Client: The target is an S-protein homolog from Solanoideae: MTNASFWNPAITETFISAISQSTPLLDVHCQSRDDDLGVRTLKPGDKFDFSFHRNFLGTTHFYCNFTWGANTTTFDVYYKHESPCKYTGVIATDLYCTWLIEDYAIYLARTHTPSPQDFVFAYTWV

The starting minibinder is: QIYSREMLEILLIVVNQAIMRAQKLLKAQEEAGSGSKKGRKAIKQTKTFLKRSFKRKAQIEAALAQ

Consultant: All structures and binding effects discussed here are computed predictions, not experimental measurements.

Client: What does Ile10Val do in the binder's first helix?

Consultant: It is predicted to be tolerated, with no real change. Valine is a carbon shorter than isoleucine but still rests against target Pro116. The start remains our working design.

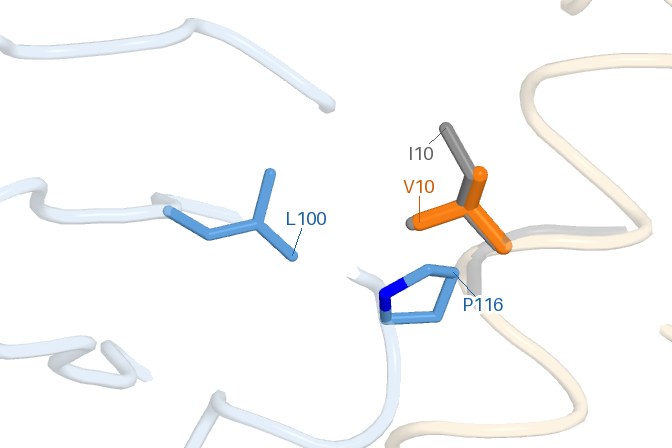
Ile10Val beside target Leu100 and Pro116, with the old side chain gray, the new one orange and target residues blue. The close-ups each come from a single predicted structure, whose polar contacts are dashed; the discussion ignores those that don't recur across predictions.

Client: What about Arg21Trp in the first helix with Arg56Gln in the second?

Consultant: This variant is a poorer predicted binder. Arg21 hydrogen-bonds to the backbone of target Phe119, while Arg56 forms a salt bridge with target Glu102. Neutral glutamine cannot keep that charge pairing, but the variant has no reliable modelled placement, and either swap could be responsible.

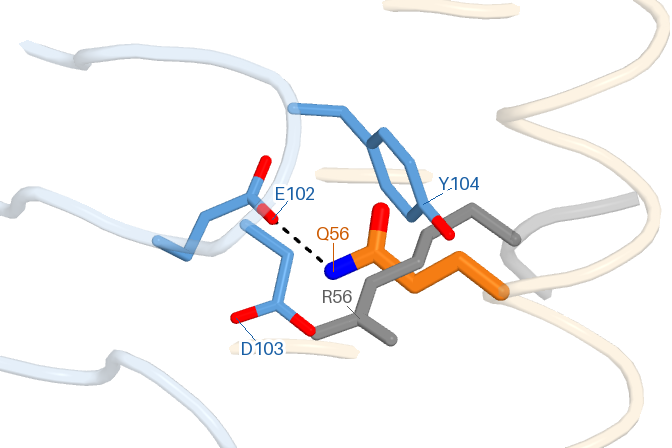
Arg56Gln with target Glu102, Asp103 and Tyr104.

Client: And Val14Ile with Arg21His, both in the first helix?

Consultant: The pair is predicted to be damaging. Val14 nestles among target Tyr107, Pro116 and Phe119. Isoleucine might crowd that spot, and histidine lacks arginine's reach, but the new contacts are too uncertain to tell.

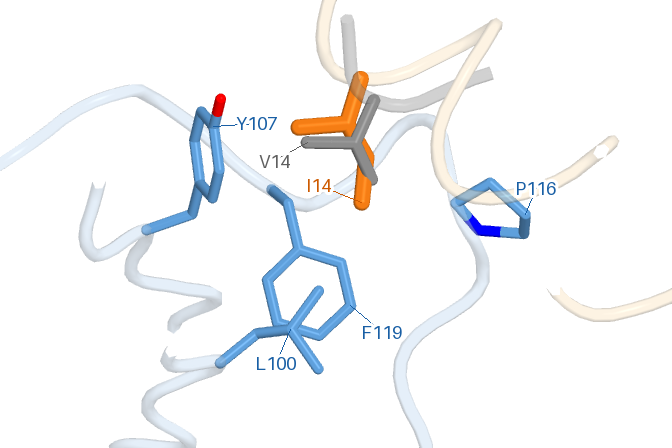
Val14Ile among target Leu100, Tyr107, Pro116 and Phe119.

Client: How does Ile10Phe fare?

Consultant: It gives a far better predicted binder and becomes the working design. Isoleucine meets only target Pro116, whereas phenylalanine also reaches Ser115 and Phe119. Its broad ring probably covers this largely nonpolar patch more fully. Elsewhere, binder Arg52 gains a hydrogen bond to target Thr124.

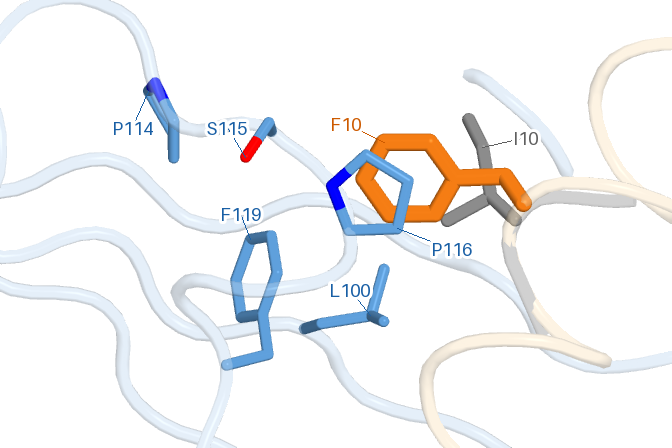
Ile10Phe with target Ser115, Pro116 and Phe119.

Client: What happens with Arg52Glu in the second helix?

Consultant: The charge reversal is predicted to be tolerated, without benefit, so Arg52 stays. Arginine lies against target Tyr104 and bonds to Thr124, while glutamate makes no lasting contact. Those interactions therefore seem dispensable.

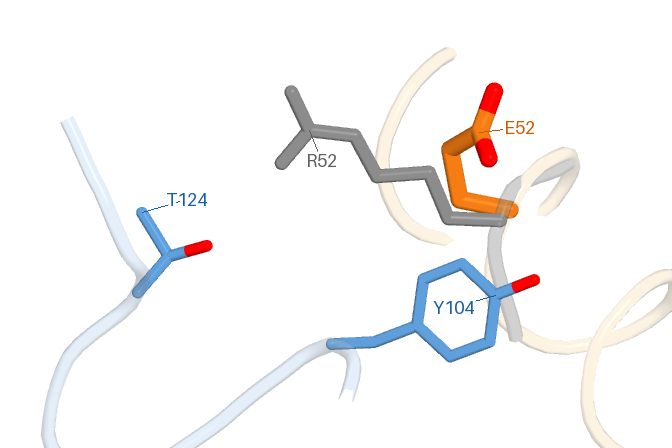
Arg52Glu near target Tyr104 and Thr124.

Client: Suppose we combine Val14Leu with Gln59Ser.

Consultant: That variant is expected to be a much weaker binder. Val14 sits against target Leu100, Tyr107, Pro116 and Phe119, and Gln59, in the binder's second helix, hydrogen-bonds to target Tyr104. Leucine may fit badly or serine may fall short, though there is no dependable bound structure to check.

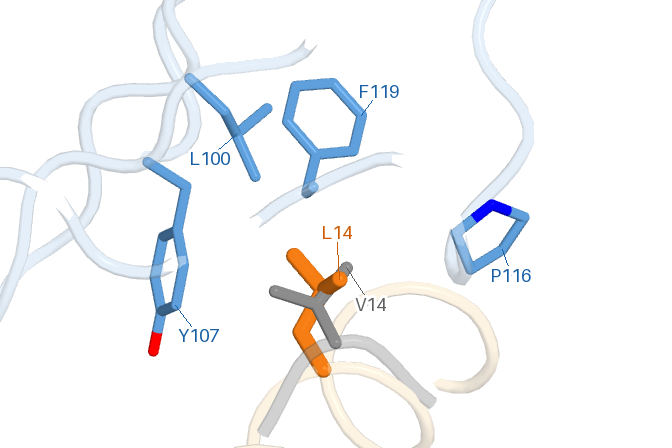
Val14Leu among target Leu100, Tyr107, Pro116 and Phe119.

Client: What about Ala58Lys in the second helix?

Consultant: Predicted binding is essentially unchanged, and the swap is not kept. Neither residue steadily touches the target. The bond from binder Arg52 to target Thr124 disappears, again at no evident cost.

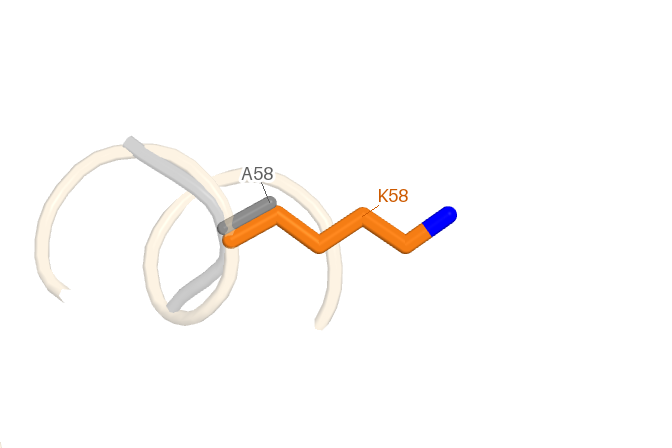
Ala58Lys, with no target residue near enough to draw.

Client: And Phe10Arg?

Consultant: It is predicted to be severely damaging. The ring covering target Ser115, Pro116 and Phe119 gives way to a flexible, charged side chain, and the binder can no longer be placed with confidence. Burying a charge on that patch is probably costly.

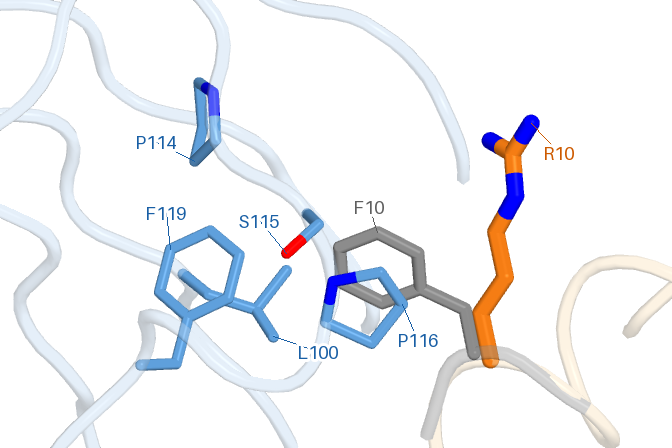
Phe10Arg with target Ser115, Pro116 and Phe119.

Client: How about Val15Trp and Lys55Glu, one in each helix?

Consultant: Together they make a far poorer predicted binder. Val15 only grazes target Tyr107, while tryptophan lies against target Glu102 and Tyr104. Lys55 brushes that same Tyr104, glutamate makes no stable contact, and binder Arg52 loses its hydrogen bond. The bulky ring or the added negative charge may sit poorly by an acidic target loop, but their effects cannot be separated.

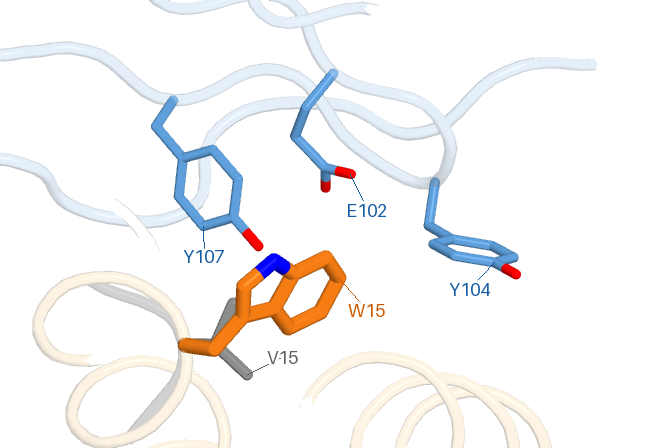
Val15Trp near target Glu102, Tyr104 and Tyr107.

Client: What do Gln17Asn, in the first helix, and Arg56Tyr do?

Consultant: The result is expected to be a weaker binder. The shorter asparagine nearly loses glutamine's contact with target Gln117. Tyrosine still touches target Glu102 and Tyr104, but gives up Asp103 and the salt bridge to Glu102. Either loss may outweigh a new hydrogen bond from binder Tyr3 to the backbone of target Ile19.

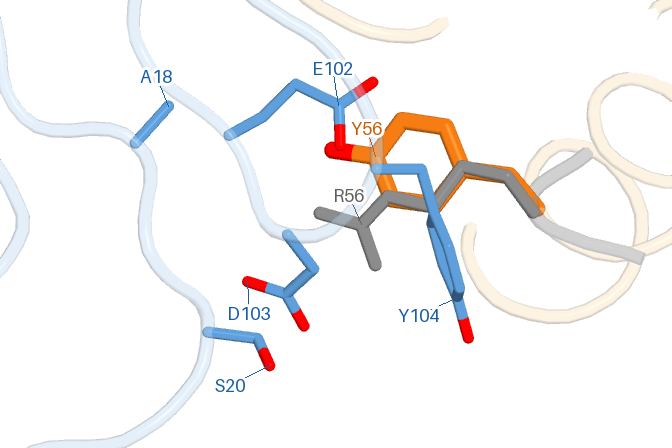
Arg56Tyr with target Glu102, Asp103 and Tyr104.

Client: And Phe10Ser together with Val14Ile?

Consultant: This combination is predicted to be damaging. Serine keeps only target Pro116 from the ring's patch, and isoleucine, although larger than valine, loses target Leu100. Binder Arg21 also loses its bond to the backbone of target Phe119. Poorer nonpolar packing is a plausible cause.

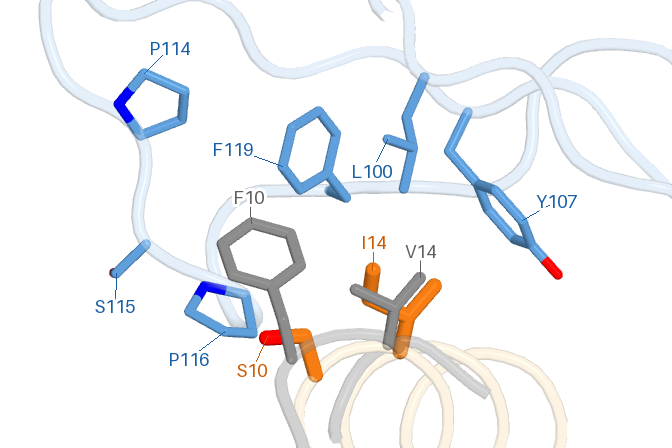
Phe10Ser and Val14Ile with target Leu100, Tyr107, Pro116 and Phe119.

Client: What about Gln17Phe with Arg52His?

Consultant: The pair is predicted to be advantageous, and both swaps enter the working design. Phe17 keeps the contact with target Gln117, while His52 keeps target Tyr104 without bonding to Thr124. Binder Tyr3 gains target Pro44 and a bond to the Ile19 backbone, and binder Ala18 meets target Tyr107. Meanwhile, binder Ile2, Tyr3 and Ile13 lose target Ser22, Ser20 and Gln117, respectively. The binder may be seated more favorably, but neither swap can take the credit alone.

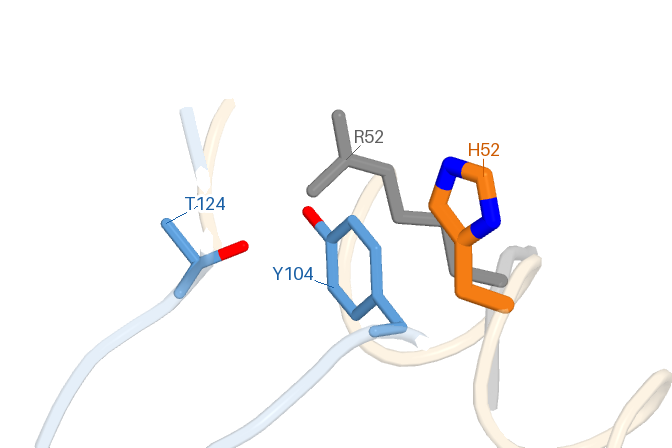
Arg52His near target Tyr104 and Thr124.

Client: How does Arg21Val compare with that?

Consultant: It is predicted to be tolerated, with no gain, so Arg21 stays. Arginine bonds to the backbone of target Gln117 and Phe119, whereas valine has no persistent contact. Shifts elsewhere might compensate: binder Tyr3 bonds to the backbone of target Ser17, and binder Ile13 replaces Phe17 against target Gln117.

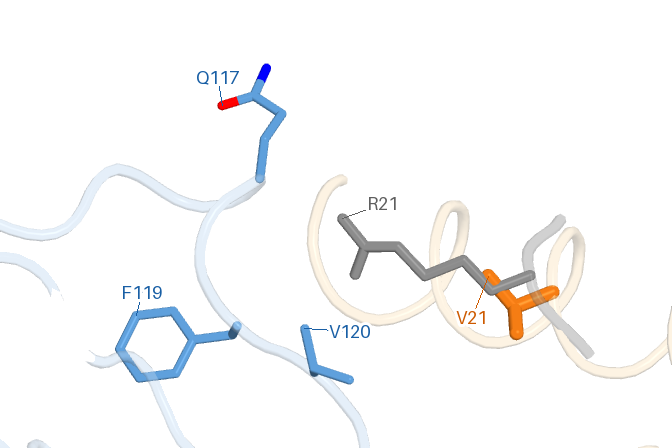
Arg21Val near target Gln117, Phe119 and Val120.

Client: What follows from Phe10Tyr with His52Lys?

Consultant: A weaker binder is expected. Tyrosine adds a hydrogen bond to the backbone of target Pro114 but loses Ser115, and lysine gives up histidine's contact with target Tyr104. Among other shifts, binder Gln59 bonds to that tyrosine, while binder Tyr3 loses its bond to target Ile19. New hydrogen bonds may not repay the cost of shedding water, although either swap could be at fault.

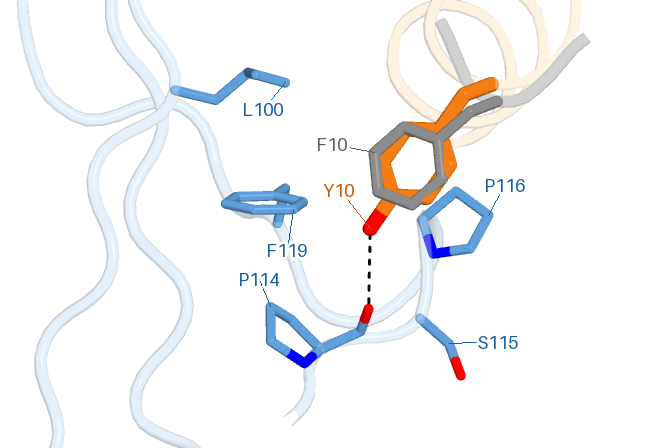
Phe10Tyr with target Pro114, Ser115, Pro116 and Phe119.

Client: And Arg21Asn on its own?

Consultant: This is a poorer predicted binder. Asparagine loses the backbone bonds to target Gln117 and Phe119, but so does the tolerated valine, so the contacts don't explain the difference. Asparagine's low preference for helices might contribute.

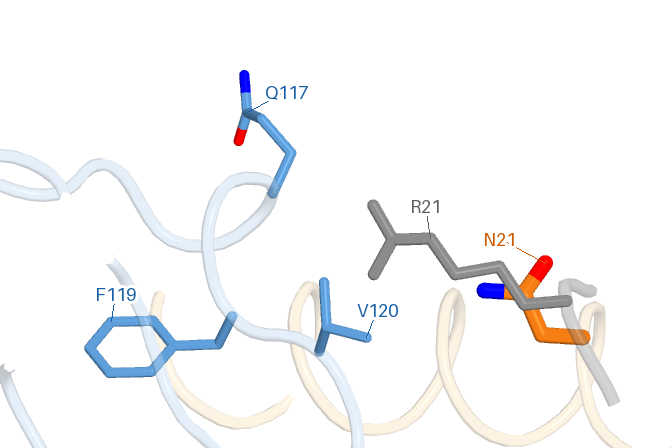
Arg21Asn near target Gln117, Phe119 and Val120.

Client: What does Phe49Leu do in the second helix?

Consultant: The variant is expected to be a stronger binder and becomes the working design. Phenylalanine touches target Phe121, while leucine meets both Phe121 and Tyr104. Binder Thr48 also reaches target Tyr104, and binder Arg56 takes over from Ile2 against target Ser20. The smaller side chain may let this helix settle more snugly.

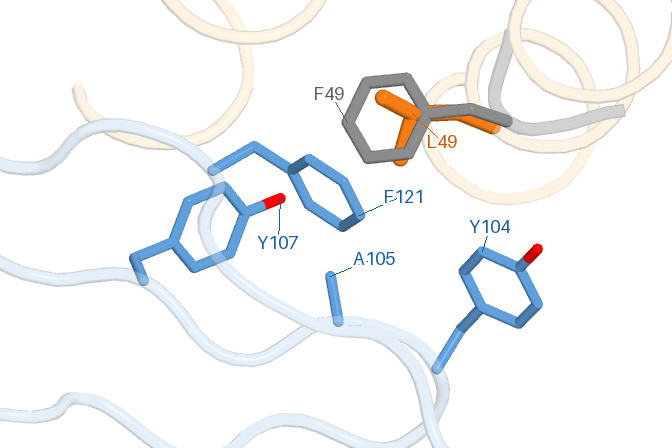
Phe49Leu with target Tyr104, Ala105, Tyr107 and Phe121.

Client: How about Glu30Lys in the first helix?

Consultant: The swap is predicted to be neutral and is not carried forward. Neither side chain holds a target contact, which probably explains why the charge matters little.

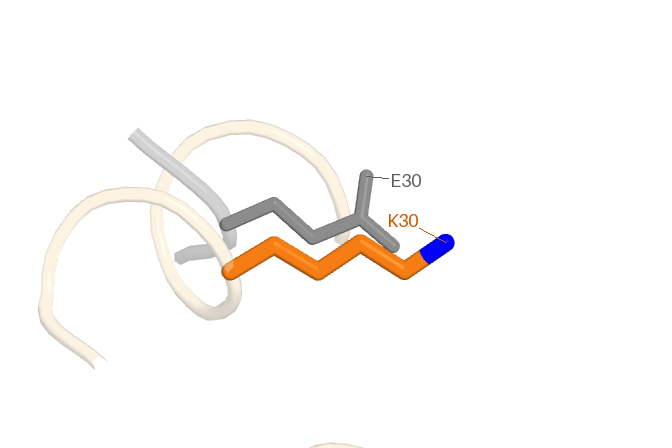
Glu30Lys, with no target residue within drawing range.

Client: And Ile13Phe, in the same helix?

Consultant: It is predicted to be tolerated, with binding about level, so Ile13 stays. Both residues lean on target Pro116. Unlike at binder position 10, the ring finds no additional partner.

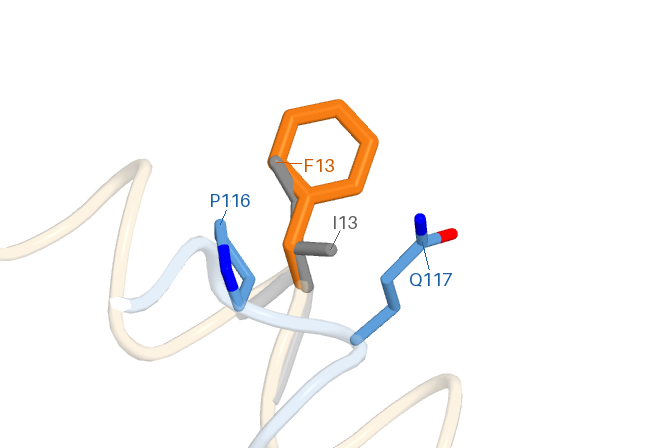
Ile13Phe beside target Pro116 and Gln117.

Client: What about Val14Asn with Ala18Leu in the binder's first helix?

Consultant: They are predicted to be highly damaging. Asparagine bonds to the backbone of target Pro116 but abandons Leu100, Tyr107 and Phe119. Leucine, like alanine, touches target Tyr107, while binder Leu11 loses target Ala18 and Leu100. A polar group in a nonpolar hollow is a plausible cause, though leucine's bulk could also contribute.

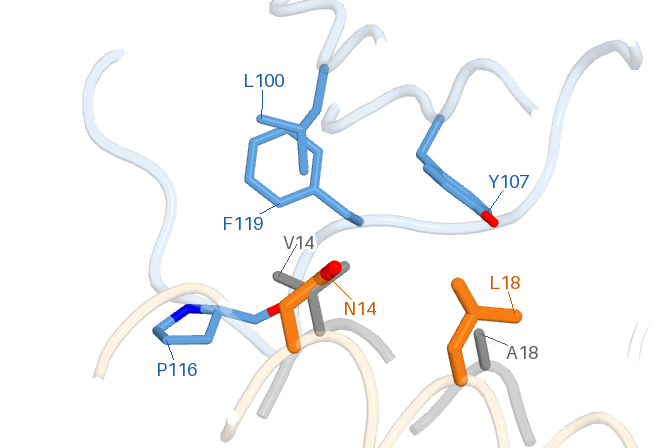
Val14Asn and Ala18Leu among target Leu100, Tyr107, Pro116 and Phe119.

Client: Which design is best overall?

Consultant: The one carrying Ile10Phe, Gln17Phe, Phe49Leu and Arg52His. It is a far better predicted binder than the start, with a confidently modelled interface. Its sequence is: QIYSREMLEFLLIVVNFAIMRAQKLLKAQEEAGSGSKKGRKAIKQTKTLLKHSFKRKAQIEAALAQ

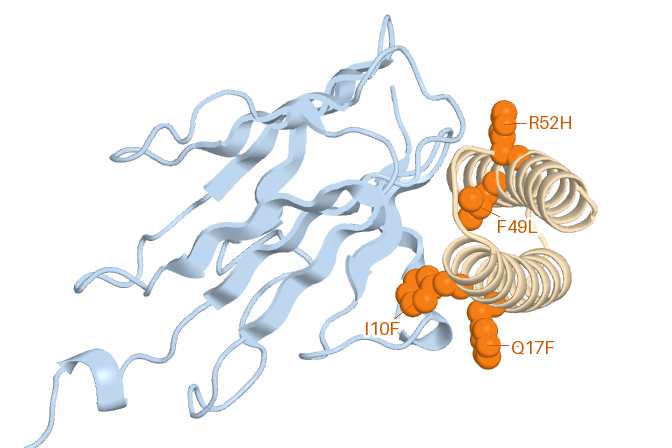
The whole final complex, with the target pale blue, the binder pale orange and side chains that differ from the start as orange spheres.

Client: So what does this target want from a binder?

Consultant: The predictions favor nonpolar cover over target Leu100, Tyr107, Pro116 and Phe119, with phenylalanine at binder position 10 and compact valine at 14. Every variant replacing Val14 fares worse, though each carries another swap. In the second helix, they favor leucine at 49 against target Tyr104 and Phe121, and probably arginine at 56 opposite target Glu102. Binder Phe17 and His52 are supported only as a pair. Binder Tyr3 holds the backbone of target Ser17 and Ile19, but no variant tests it.

The predictions argue against arginine at binder position 10, asparagine at 21, and Val15Trp combined with Lys55Glu. Serine and tyrosine at 10 also look unfavorable, on evidence from paired swaps. Charge changes at 30 and 58, away from the interface, make little difference. Overall, the predictions favor well-fitted nonpolar side chains over extra bulk or hydrogen bonds gained at the expense of packing.